Student: The target is a bacterial MOSC domain-containing protein: MQEQERAEITIEKGITGDLRGSQAGRQITILCESSWQNTCDEVNTELPWTTRRVNLLVDGVEFGEGDVGKTIRIGEVRLEITQETYPCSLMDKQHQGLRDALTPKWRGGVCCNVLSAGSIQVGDRVEID

The starting binder is an antibody Fv, numbered sequentially along each chain: VH: QVQLRESGPGLVKPSQTLSLTCTVSGDSINKGNVIWNWIRQRPGRGLEWIGYILFGKFINYNPSLRSRIAISLETAKNQLSLRLSSVSAADTAIYYCARETLIIRDDESTLLIEFWGQGTLVTVSS VL: DIQMTQSPSSLSASVGDRVTITCRASHNIRNELNWYQQKPGKAPKLLIYAASNLQSGVPSRFSGSGSRTDFTLTISSLQPEDFAAYYCQQTDGRRDTFGQGTRLEIK

Predicted complex (target, then binder):
């Protein structure tokens, strides 16, 4: 998985070019930087966040169960939080212990539906309503 | 329809390198959320996992064989490869390639092997 | 490593019998346990995934149960075509491991 500075987000397909972005409830996946850092500390290694294979890495915000149904805003883009992105056994196939380290406190991230389309780029402000 | 077929020499001399190829048809070897496995079955024995490659870069080997195994993808040929060095009679087995797939249902996920090759017998003998 | 202990190693039974095969994991593997059937000269075939889910095309006489460390495969009424080896597989850890197998022989 390769990092990008910009992405186009559509209501129908999530991030343009993402084959998974048509799934209702799972169009966009978001990982918090603090959650990823805590995970790496727990498994005592430094892994690129793309190991998690989510669409977006965000800083300055954290998610939990109480955030389901809330809207994330990034410029013109609006995303509705639907559920946690539960870590699966593929995580341990990449690094032993990674799945368990991602399980607490929704560290694995959140899934979203796209409510409004737009372009985003690295450095854009992220807000939760 | 996904099919996997193993190929390689049926007879290998002791101390040489066993080299097998698994040709994948009906889908790309670069497909996400799949793990490419080698598994063997020695005469009269059960299934023994050899190793896997995930995303073309995350590789893990059976510890008992680790120093002798190399698994790789040949993406241009849509092939999975196994090399096992310094073979002995103990390496005589039927060798299978297999695709392990992640299945997601109602926020549950599991790995399972749905596609197996037919297997190829490799005999290590003088 | 997660060790899988399968029992019995072999079993003889008659057509129509109910048979059970057990698999025990050395660690809690949640429900991440699959069952495979292997007929002589053939590649293994998936029967049950995630402890209890029947794979498409598998007869309903096969069922799976268990969680955490103790798992069971049941054939409710044995048929002649069920003569085979059976293997459990865990997928919870970094490395997949198989049970040592159960050879089912028909009397």
């Amino acid at each position: 998985m390769q990092e990008q500075e910009r992405a186009e987000i559509t209501i129908e397909k999530g991030i343009t070019g993402d084959l998974r972005g048509s799934q209702a409830g799972r169009q966009i996946t978001i990982l918090c930087e603090s959650s990823w850092q805590n995970t790496c500390d727990e498994v005592n290694t430094e892994l690129p966040w793309t190991t998690r294979r989510v669409n977006l890495l965000v800083d300055g915000v954290e998610f939990g169960e109480g955030d389901v149904g809330k809207t994330i805003r990034i410029g013109e883009v609006r995303l509705e939080i639907t559920q946690e992105t539960y870590p699966c056994s593929l995580m341990d196939k990449q690094h032993q212990g990674l799945r368990d380290a991602l399980t607490p406190k929704w560290r694995g991230g959140v899934c979203c539906n796209v409510l409004s389309a737009g372009s985003i780029q690295v450095g854009d402000r992220v807000e939760i309503d | 329809q996904v099919q996997l077929r193993e190929s390689g020499p049926g007879l290998v001399k002791p101390s040489q390198t066993l080299s097998l190829t698994c040709t994948v048809s009906g889908d790309s070897i670069n497909k996400g959320n799949v793990i490419w496995n080698w598994i063997r079955q020695r005469p009269g024995r059960g299934l023994e996992w050899i190793g896997y490659i995930l995303f073309g870069k995350f590789i893990n080997y059976n510890p008992s064989l680790r120093s002798r195994i190399a698994i790789s993808l040949e993406t241009a040929k849509n092939q999975l490869s196994l090399r096992l060095s310094s073979v002995s009679a103990a390496d005589t087995a039927i060798y299978y390639c297999a695709r392990e797939t992640l299945i997601i249902r109602d926020d549950e996920s599991t790995l399972l092997i749905e596609f197996w090759g037919q297997g190829t017998l490799v005999t290590v003998s003088s | 490593d997660i060790q899988m202990t399968q029992s019995p190693s072999s079993l003889s039974a008659s057509v129509g019998d109910r048979v059970t095969i057990t698999c025990r994991a050395s660690h809690n593997i949640r429900n991440e346990l699959n069952w495979y059937q292997q007929k002589p000269g053939k590649a293994p075939k998936l029967l049950i995934y995630a402890a209890s889910n029947l794979q498409s095309g598998v007869p309903s006489r096969f069922s799976g149960s268990g969680s955490r460390t103790d798992f069971t495969l049941t054939i409710s009424s044995l048929q002649p075509e069920d003569f085979a080896a059976y293997y459990c597989q865990q997928t919870d850890g970094r490395r997949d491991t198989f049970g040592q197998g159960t050879r089912l022989e028909i009397k």

How does it sit?

Tutor: All the structures and binding effects here are inferred by computation, not observed. Heavy-chain Ile35, Tyr52, Leu54, Phe55, Phe58, Leu102 and Leu111 gather around a helical stretch of the target bearing Leu90, Lys93 and Gln94. Acidic light-chain residues pair with target Lys93 and Arg99. This design is the incumbent until a round beats it.

Student: Heavy-chain Leu54, in CDR-H2, packs against target Leu90 and Lys93. Is Leu54His neutral for binding?

Tutor: No, it's predicted to be detrimental. The variant can't be placed reliably, but a polar ring probably suits this greasy spot less than leucine does.

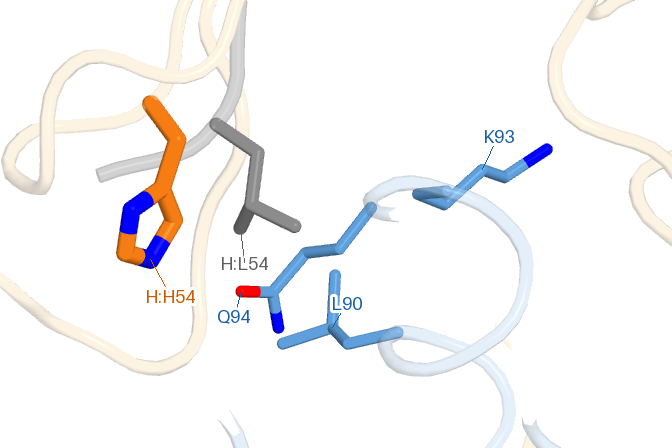
Heavy-chain Leu54His near target Leu90, Lys93 and Gln94, with the old side chain gray, the new one orange and target residues blue. These views use one predicted model apiece and draw its polar contacts as dashes; the discussion ignores those that don't recur across predictions.

Student: In CDR-L3, light-chain Asp92 forms a salt bridge with target Arg99, and Gly93 hydrogen-bonds through its backbone to target Lys93. Verdict on Asp92Met/Gly93Pro?

Tutor: Strongly detrimental in the predictions, with no trustworthy pose. Methionine removes a charge and proline constrains the backbone; either could be responsible.

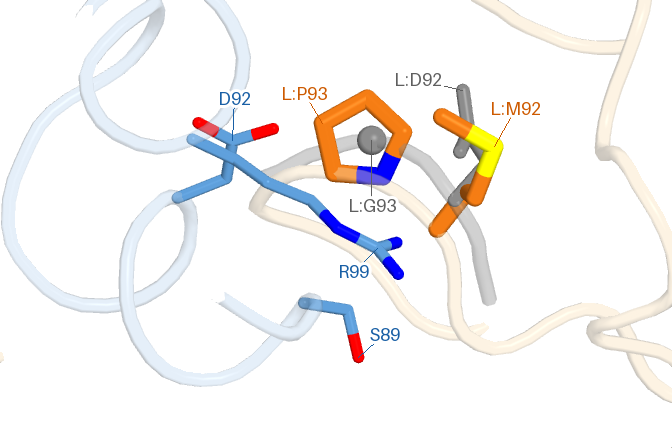
Light-chain Asp92Met/Gly93Pro near target Ser89, Asp92 and Arg99.

Student: Heavy-chain Phe58 rests on target Gln94, and light-chain Asp96 pairs with target Lys93. I only want improvements. Does heavy-chain Phe58Ser/light-chain Asp96Gly qualify?

Tutor: It doesn't; predicted binding goes down. The pose is uncertain, though losing both an aromatic surface and a charge is a plausible cause.

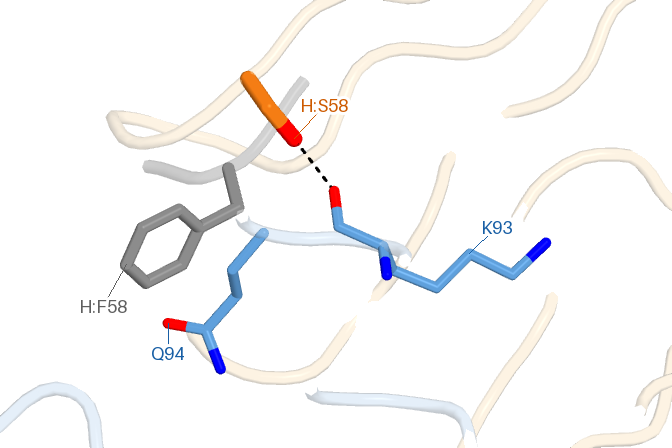
Heavy-chain Phe58Ser near target Lys93 and Gln94.

Student: Heavy-chain Leu54 touches target Leu90 and Lys93, while Leu111 in CDR-H3 touches target Ser89 and Lys93. Suppose Leu54Phe/Leu111His were present. Would this be a poorer binder?

Tutor: Yes, a much poorer one is expected, and no dependable pose emerges. Rigid rings may fit badly where the leucines sit.

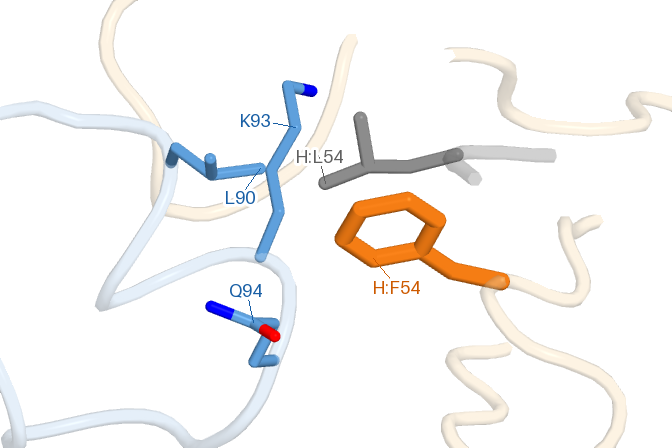
Heavy-chain Leu54Phe near target Leu90, Lys93 and Gln94.

Student: Does heavy-chain Phe58Glu alone, replacing the ring against target Gln94, weaken the interaction?

Tutor: Yes, the modelled interaction weakens. Its geometry is unresolved, but glutamate presumably can't replace the broad face phenylalanine offers that glutamine.

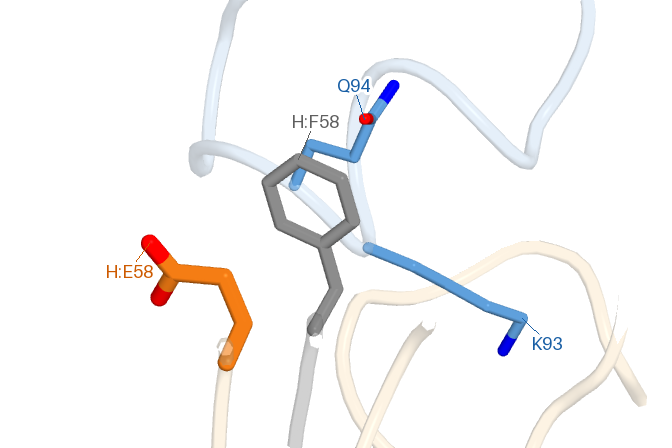
Heavy-chain Phe58Glu near target Lys93 and Gln94.

Student: Heavy-chain Phe58Gln/Leu111Asp alters the contacts with target Gln94 and with Ser89 and Lys93, respectively. Is it neutral?

Tutor: No, it's computed to be very detrimental, leaving the placement unclear. Even beside a lysine, aspartate may pay heavily for shedding water, though both mutations also remove hydrophobic surface.

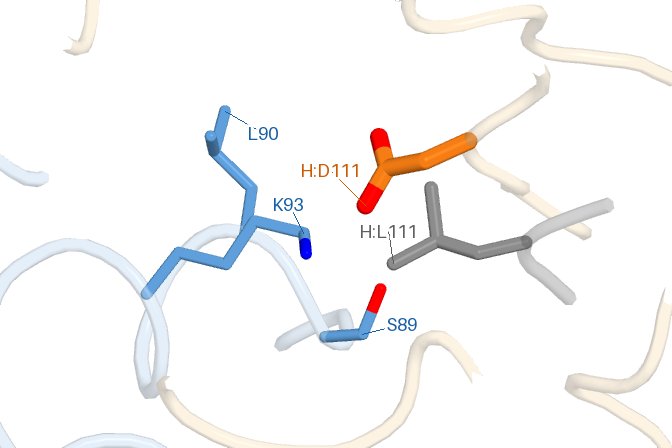
Heavy-chain Leu111Asp near target Ser89, Leu90 and Lys93.

Student: Heavy-chain Ile35, in CDR-H1, packs against target Leu90 and Lys93; Ser109, in CDR-H3, just grazes target Cys88 and Arg99. Verdict on Ile35Tyr/Ser109Tyr?

Tutor: Severely detrimental, by prediction. Two larger side chains could crowd the interface, but without a credible pose that remains a guess.

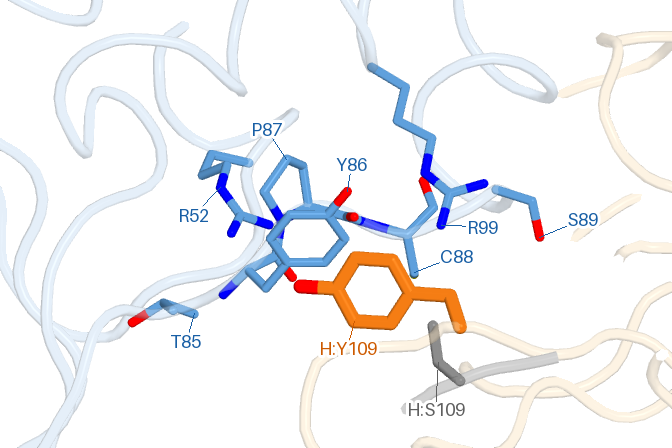
Heavy-chain Ser109Tyr, laid onto the earlier design's pose, near target Tyr86, Pro87, Cys88, Ser89 and Arg99.

Student: Heavy-chain Glu108 has no stable target contact, and light-chain Glu32, in CDR-L1, pairs with target Arg99. Does heavy-chain Glu108Lys/light-chain Glu32Asp qualify as an improvement?

Tutor: It qualifies; predicted binding goes up, making this the incumbent. Light-chain Asp32 keeps the salt bridge, light-chain Arg30 now packs against target Arg99, and heavy-chain Lys108 still finds no steady partner. The shorter acid may seat the arginine better, but the mutations can't be credited separately.

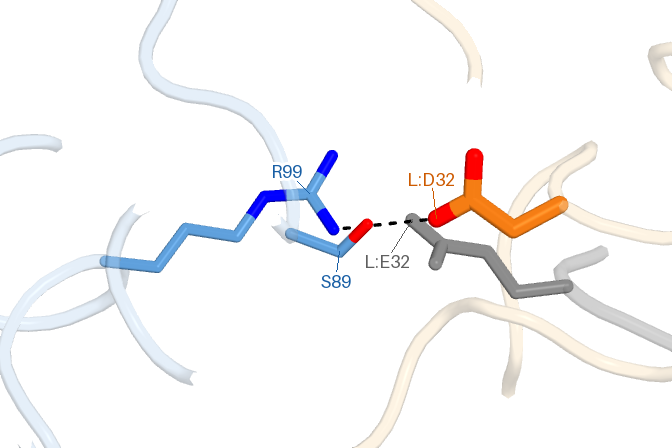
Light-chain Glu32Asp near target Ser89 and Arg99.

Student: Suppose heavy-chain Phe58Ser/light-chain Asp32Tyr replaced the ring on target Gln94 and that acid on Arg99. A poorer binder?

Tutor: Yes, far poorer in the model, which settles on no convincing pose. Giving up packing and a salt bridge together probably explains it.

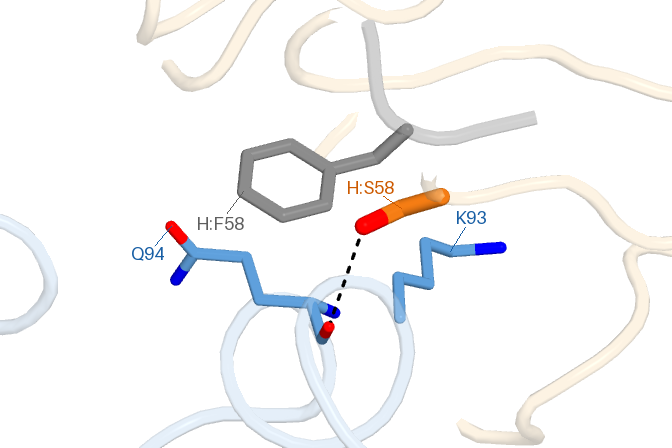
Heavy-chain Phe58Ser near target Lys93 and Gln94.

Student: Heavy-chain Leu102 now only brushes target Cys88 and Leu90. Light-chain Arg30 pairs with target Asp100 and lies against the like-charged Arg99. Does heavy-chain Leu102Ile/light-chain Arg30Lys weaken the interaction?

Tutor: Yes, it's predicted to. Heavy-chain Ile102 packs on target Leu90, but light-chain Lys30 loses the salt bridge and packing while staying near target Arg99. It seems to keep the repulsion without the compensation, though the isoleucine may contribute.

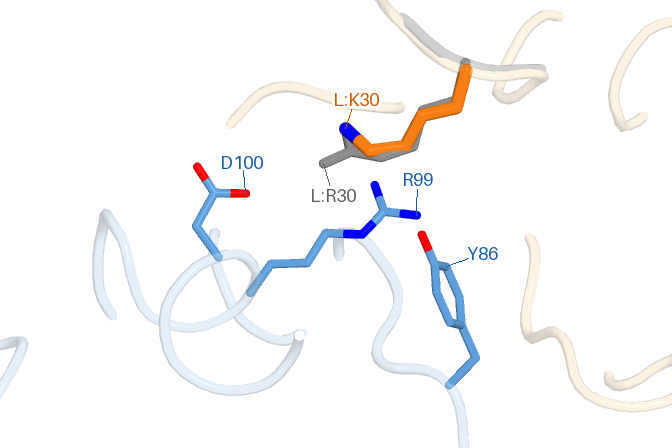
Light-chain Arg30Lys near target Tyr86, Arg99 and Asp100.

Student: Heavy-chain Ile104, in CDR-H3, leans on target Arg26, and Ser109 now packs on target Cys88. Is Ile104Gln/Ser109Tyr neutral?

Tutor: Yes, about neutral as computed, so the incumbent stays. Heavy-chain Gln104 trades its packing for a hydrogen bond to target Gln23, and Tyr109 still touches target Cys88. Tyrosine can apparently fit here, which casts suspicion on heavy-chain Ile35Tyr earlier, although the background differs.

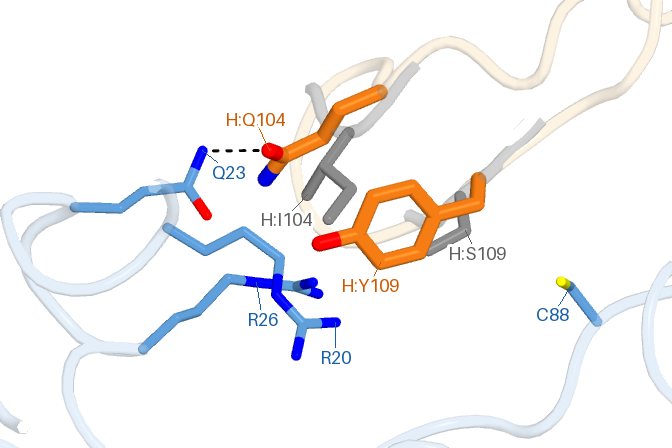
Heavy-chain Ile104Gln/Ser109Tyr near target Arg20, Gln23, Arg26 and Cys88.

Student: Heavy-chain Phe55, in CDR-H2, packs against target Arg53 and Gln94, and Ile104 against target Arg26. Verdict on Phe55Asp/Ile104Trp?

Tutor: Predicted to be beneficial, and it becomes the incumbent. Heavy-chain Asp55 forms a salt bridge with target Arg53, while Trp104 spans target Gln23 and Arg26. Charge pairing, broader coverage of that loop, or both could account for the gain.

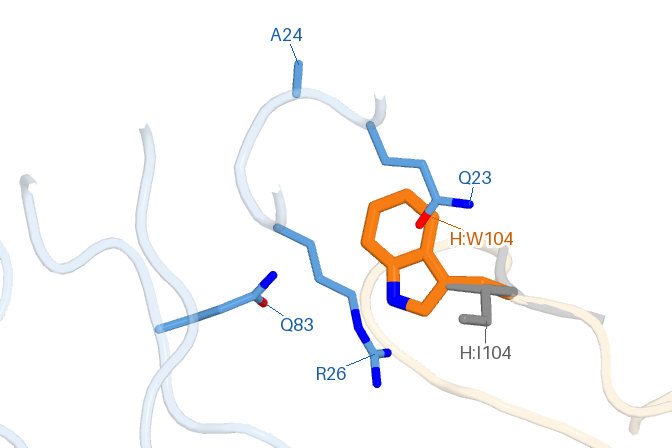
Heavy-chain Ile104Trp near target Gln23, Ala24, Arg26 and Gln83.

Student: Heavy-chain Phe58 still meets target Gln94, and light-chain Arg94, in CDR-L3, packs on target Gln96. Does heavy-chain Phe58Ile/light-chain Arg94His qualify as an improvement?

Tutor: It doesn't; expected binding falls. Both replacements keep their partners, while heavy-chain Trp104 loses target Gln23. The shorter side chains may fit less snugly, but the contacts don't explain this well.

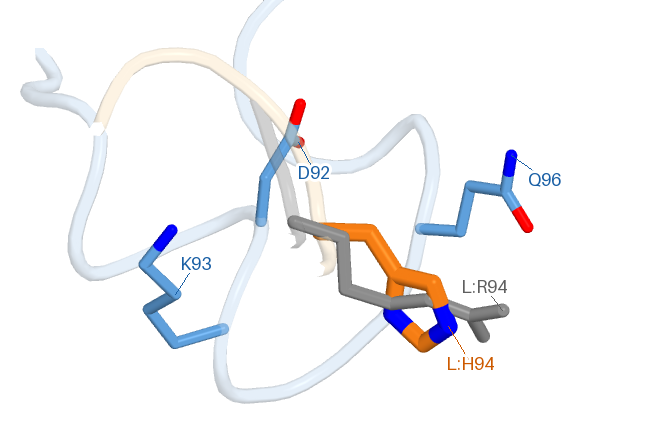
Light-chain Arg94His near target Asp92, Lys93 and Gln96.

Student: Suppose heavy-chain Trp104, lying on target Gln23 and Arg26, underwent Trp104His. Would the binder be poorer?

Tutor: No, it's predicted to be about as good, and the incumbent keeps tryptophan. Histidine instead packs against and hydrogen-bonds to target Arg20. This loop seems to offer several comparable footholds.

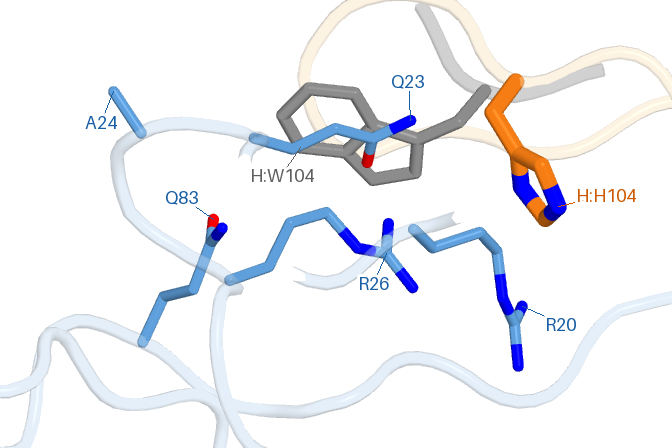
Heavy-chain Trp104His near target Arg20, Gln23, Arg26 and Gln83.

Student: Heavy-chain Ser109 now hydrogen-bonds to target Arg26 and touches Cys88. Does Ser109Asp weaken the interaction?

Tutor: No, the modelled interaction tightens greatly, giving a new incumbent. Aspartate keeps target Cys88 and forms a salt bridge with Arg20, the likely source of the gain. Heavy-chain Trp104 and Asp107 reach target Gln83, and light-chain Arg94 bonds to the backbone of target Asp92. Some contacts go: heavy-chain Leu102 with target Cys88, heavy-chain Leu111 with target Ser89, and light-chain Gly93 with target Lys93.

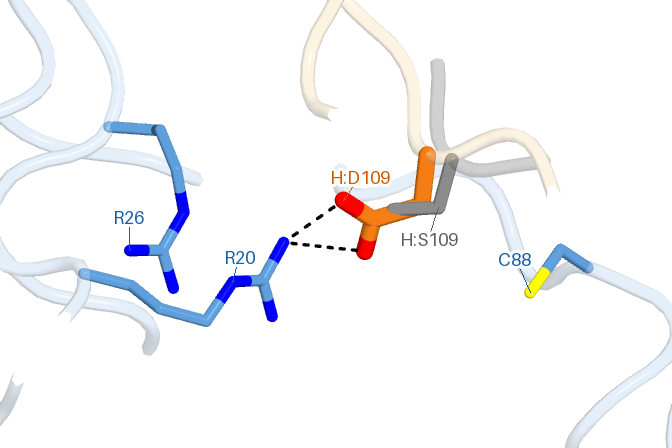
Heavy-chain Ser109Asp near target Arg20, Arg26 and Cys88.

Student: Light-chain Asp96, in CDR-L3, forms a salt bridge with target Lys93. Is Asp96Asn neutral?

Tutor: Yes, essentially neutral in the predictions, so aspartate stays. Asparagine hydrogen-bonds to the same lysine. Light-chain Gly93 regains its bond to target Lys93, while light-chain Arg94 loses its bonds to target Asp92 and Lys93. An uncharged polar partner appears sufficient.

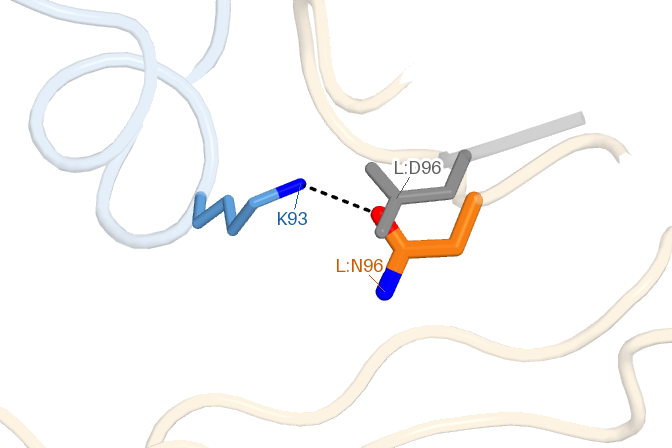
Light-chain Asp96Asn near target Lys93.

Student: Heavy-chain Asp109 pairs with target Arg20 and touches Cys88. Verdict on Asp109Pro?

Tutor: Predicted to be strongly detrimental. Proline keeps target Cys88 but loses the salt bridge. Heavy-chain Trp104 loses target Gln23 and Gln83, and Asp107 its bond to Gln83. Renewed contacts from heavy-chain Leu54 and light-chain Gly93 to target Lys93 don't compensate. The acid probably anchors CDR-H3, and proline may also distort it.

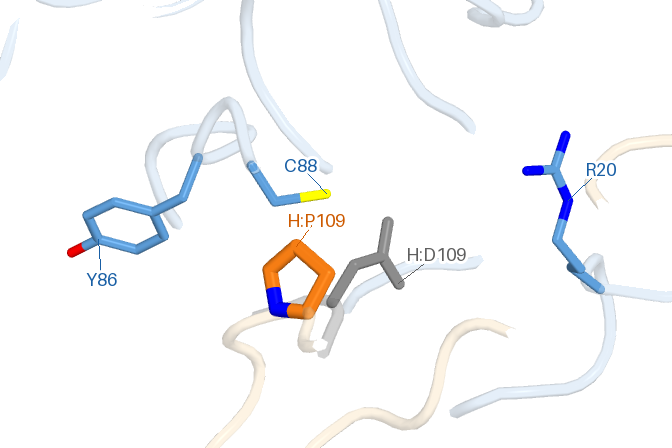
Heavy-chain Asp109Pro near target Arg20, Tyr86 and Cys88.

Student: Which design comes out best overall?

Tutor: The one with heavy-chain Phe55Asp/Ile104Trp/Glu108Lys/Ser109Asp and light-chain Glu32Asp. It has a confidently modelled interface and is predicted to bind far better than the start: VH: QVQLRESGPGLVKPSQTLSLTCTVSGDSINKGNVIWNWIRQRPGRGLEWIGYILDGKFINYNPSLRSRIAISLETAKNQLSLRLSSVSAADTAIYYCARETLIWRDDKDTLLIEFWGQGTLVTVSS VL: DIQMTQSPSSLSASVGDRVTITCRASHNIRNDLNWYQQKPGKAPKLLIYAASNLQSGVPSRFSGSGSRTDFTLTISSLQPEDFAAYYCQQTDGRRDTFGQGTRLEIK

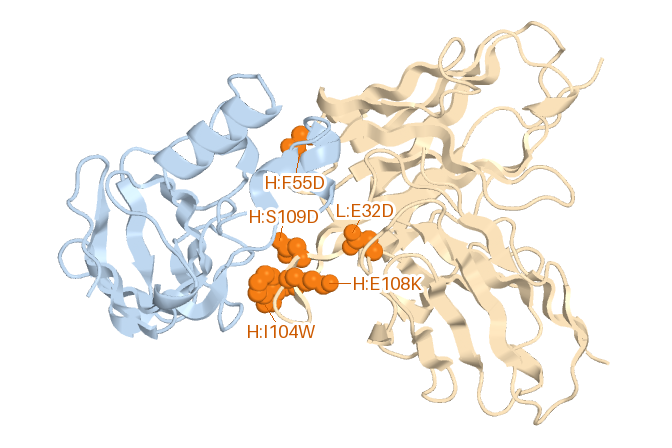
The final complex, with the target pale blue, the binder pale orange and side chains that differ from the start as orange spheres.

Student: So what does this target want?

Tutor: The predictions favor a hydrophobic center ringed by acids. Keep heavy-chain Ile35, Leu54, Leu102 and Leu111 around target Leu90 and Lys93, Tyr52 on Lys93, and Phe58 on Gln94. Offer the target's arginines aspartates: heavy-chain 109 for Arg20, the clearest single gain, heavy-chain 55 for Arg53, and light-chain 32 and 92 for Arg99. Retain light-chain Arg30 for target Asp100. Heavy-chain 104 accepts tryptophan or histidine, and light-chain 96 aspartate or asparagine.

They disfavor rings or charges in place of the central aliphatic residues, replacing heavy-chain Phe58, stripping acids from target Arg99, and proline at heavy-chain 109. Many of those warnings rest on paired mutations or uncertain poses, so they are less firm than the preference for aspartate at heavy-chain 109.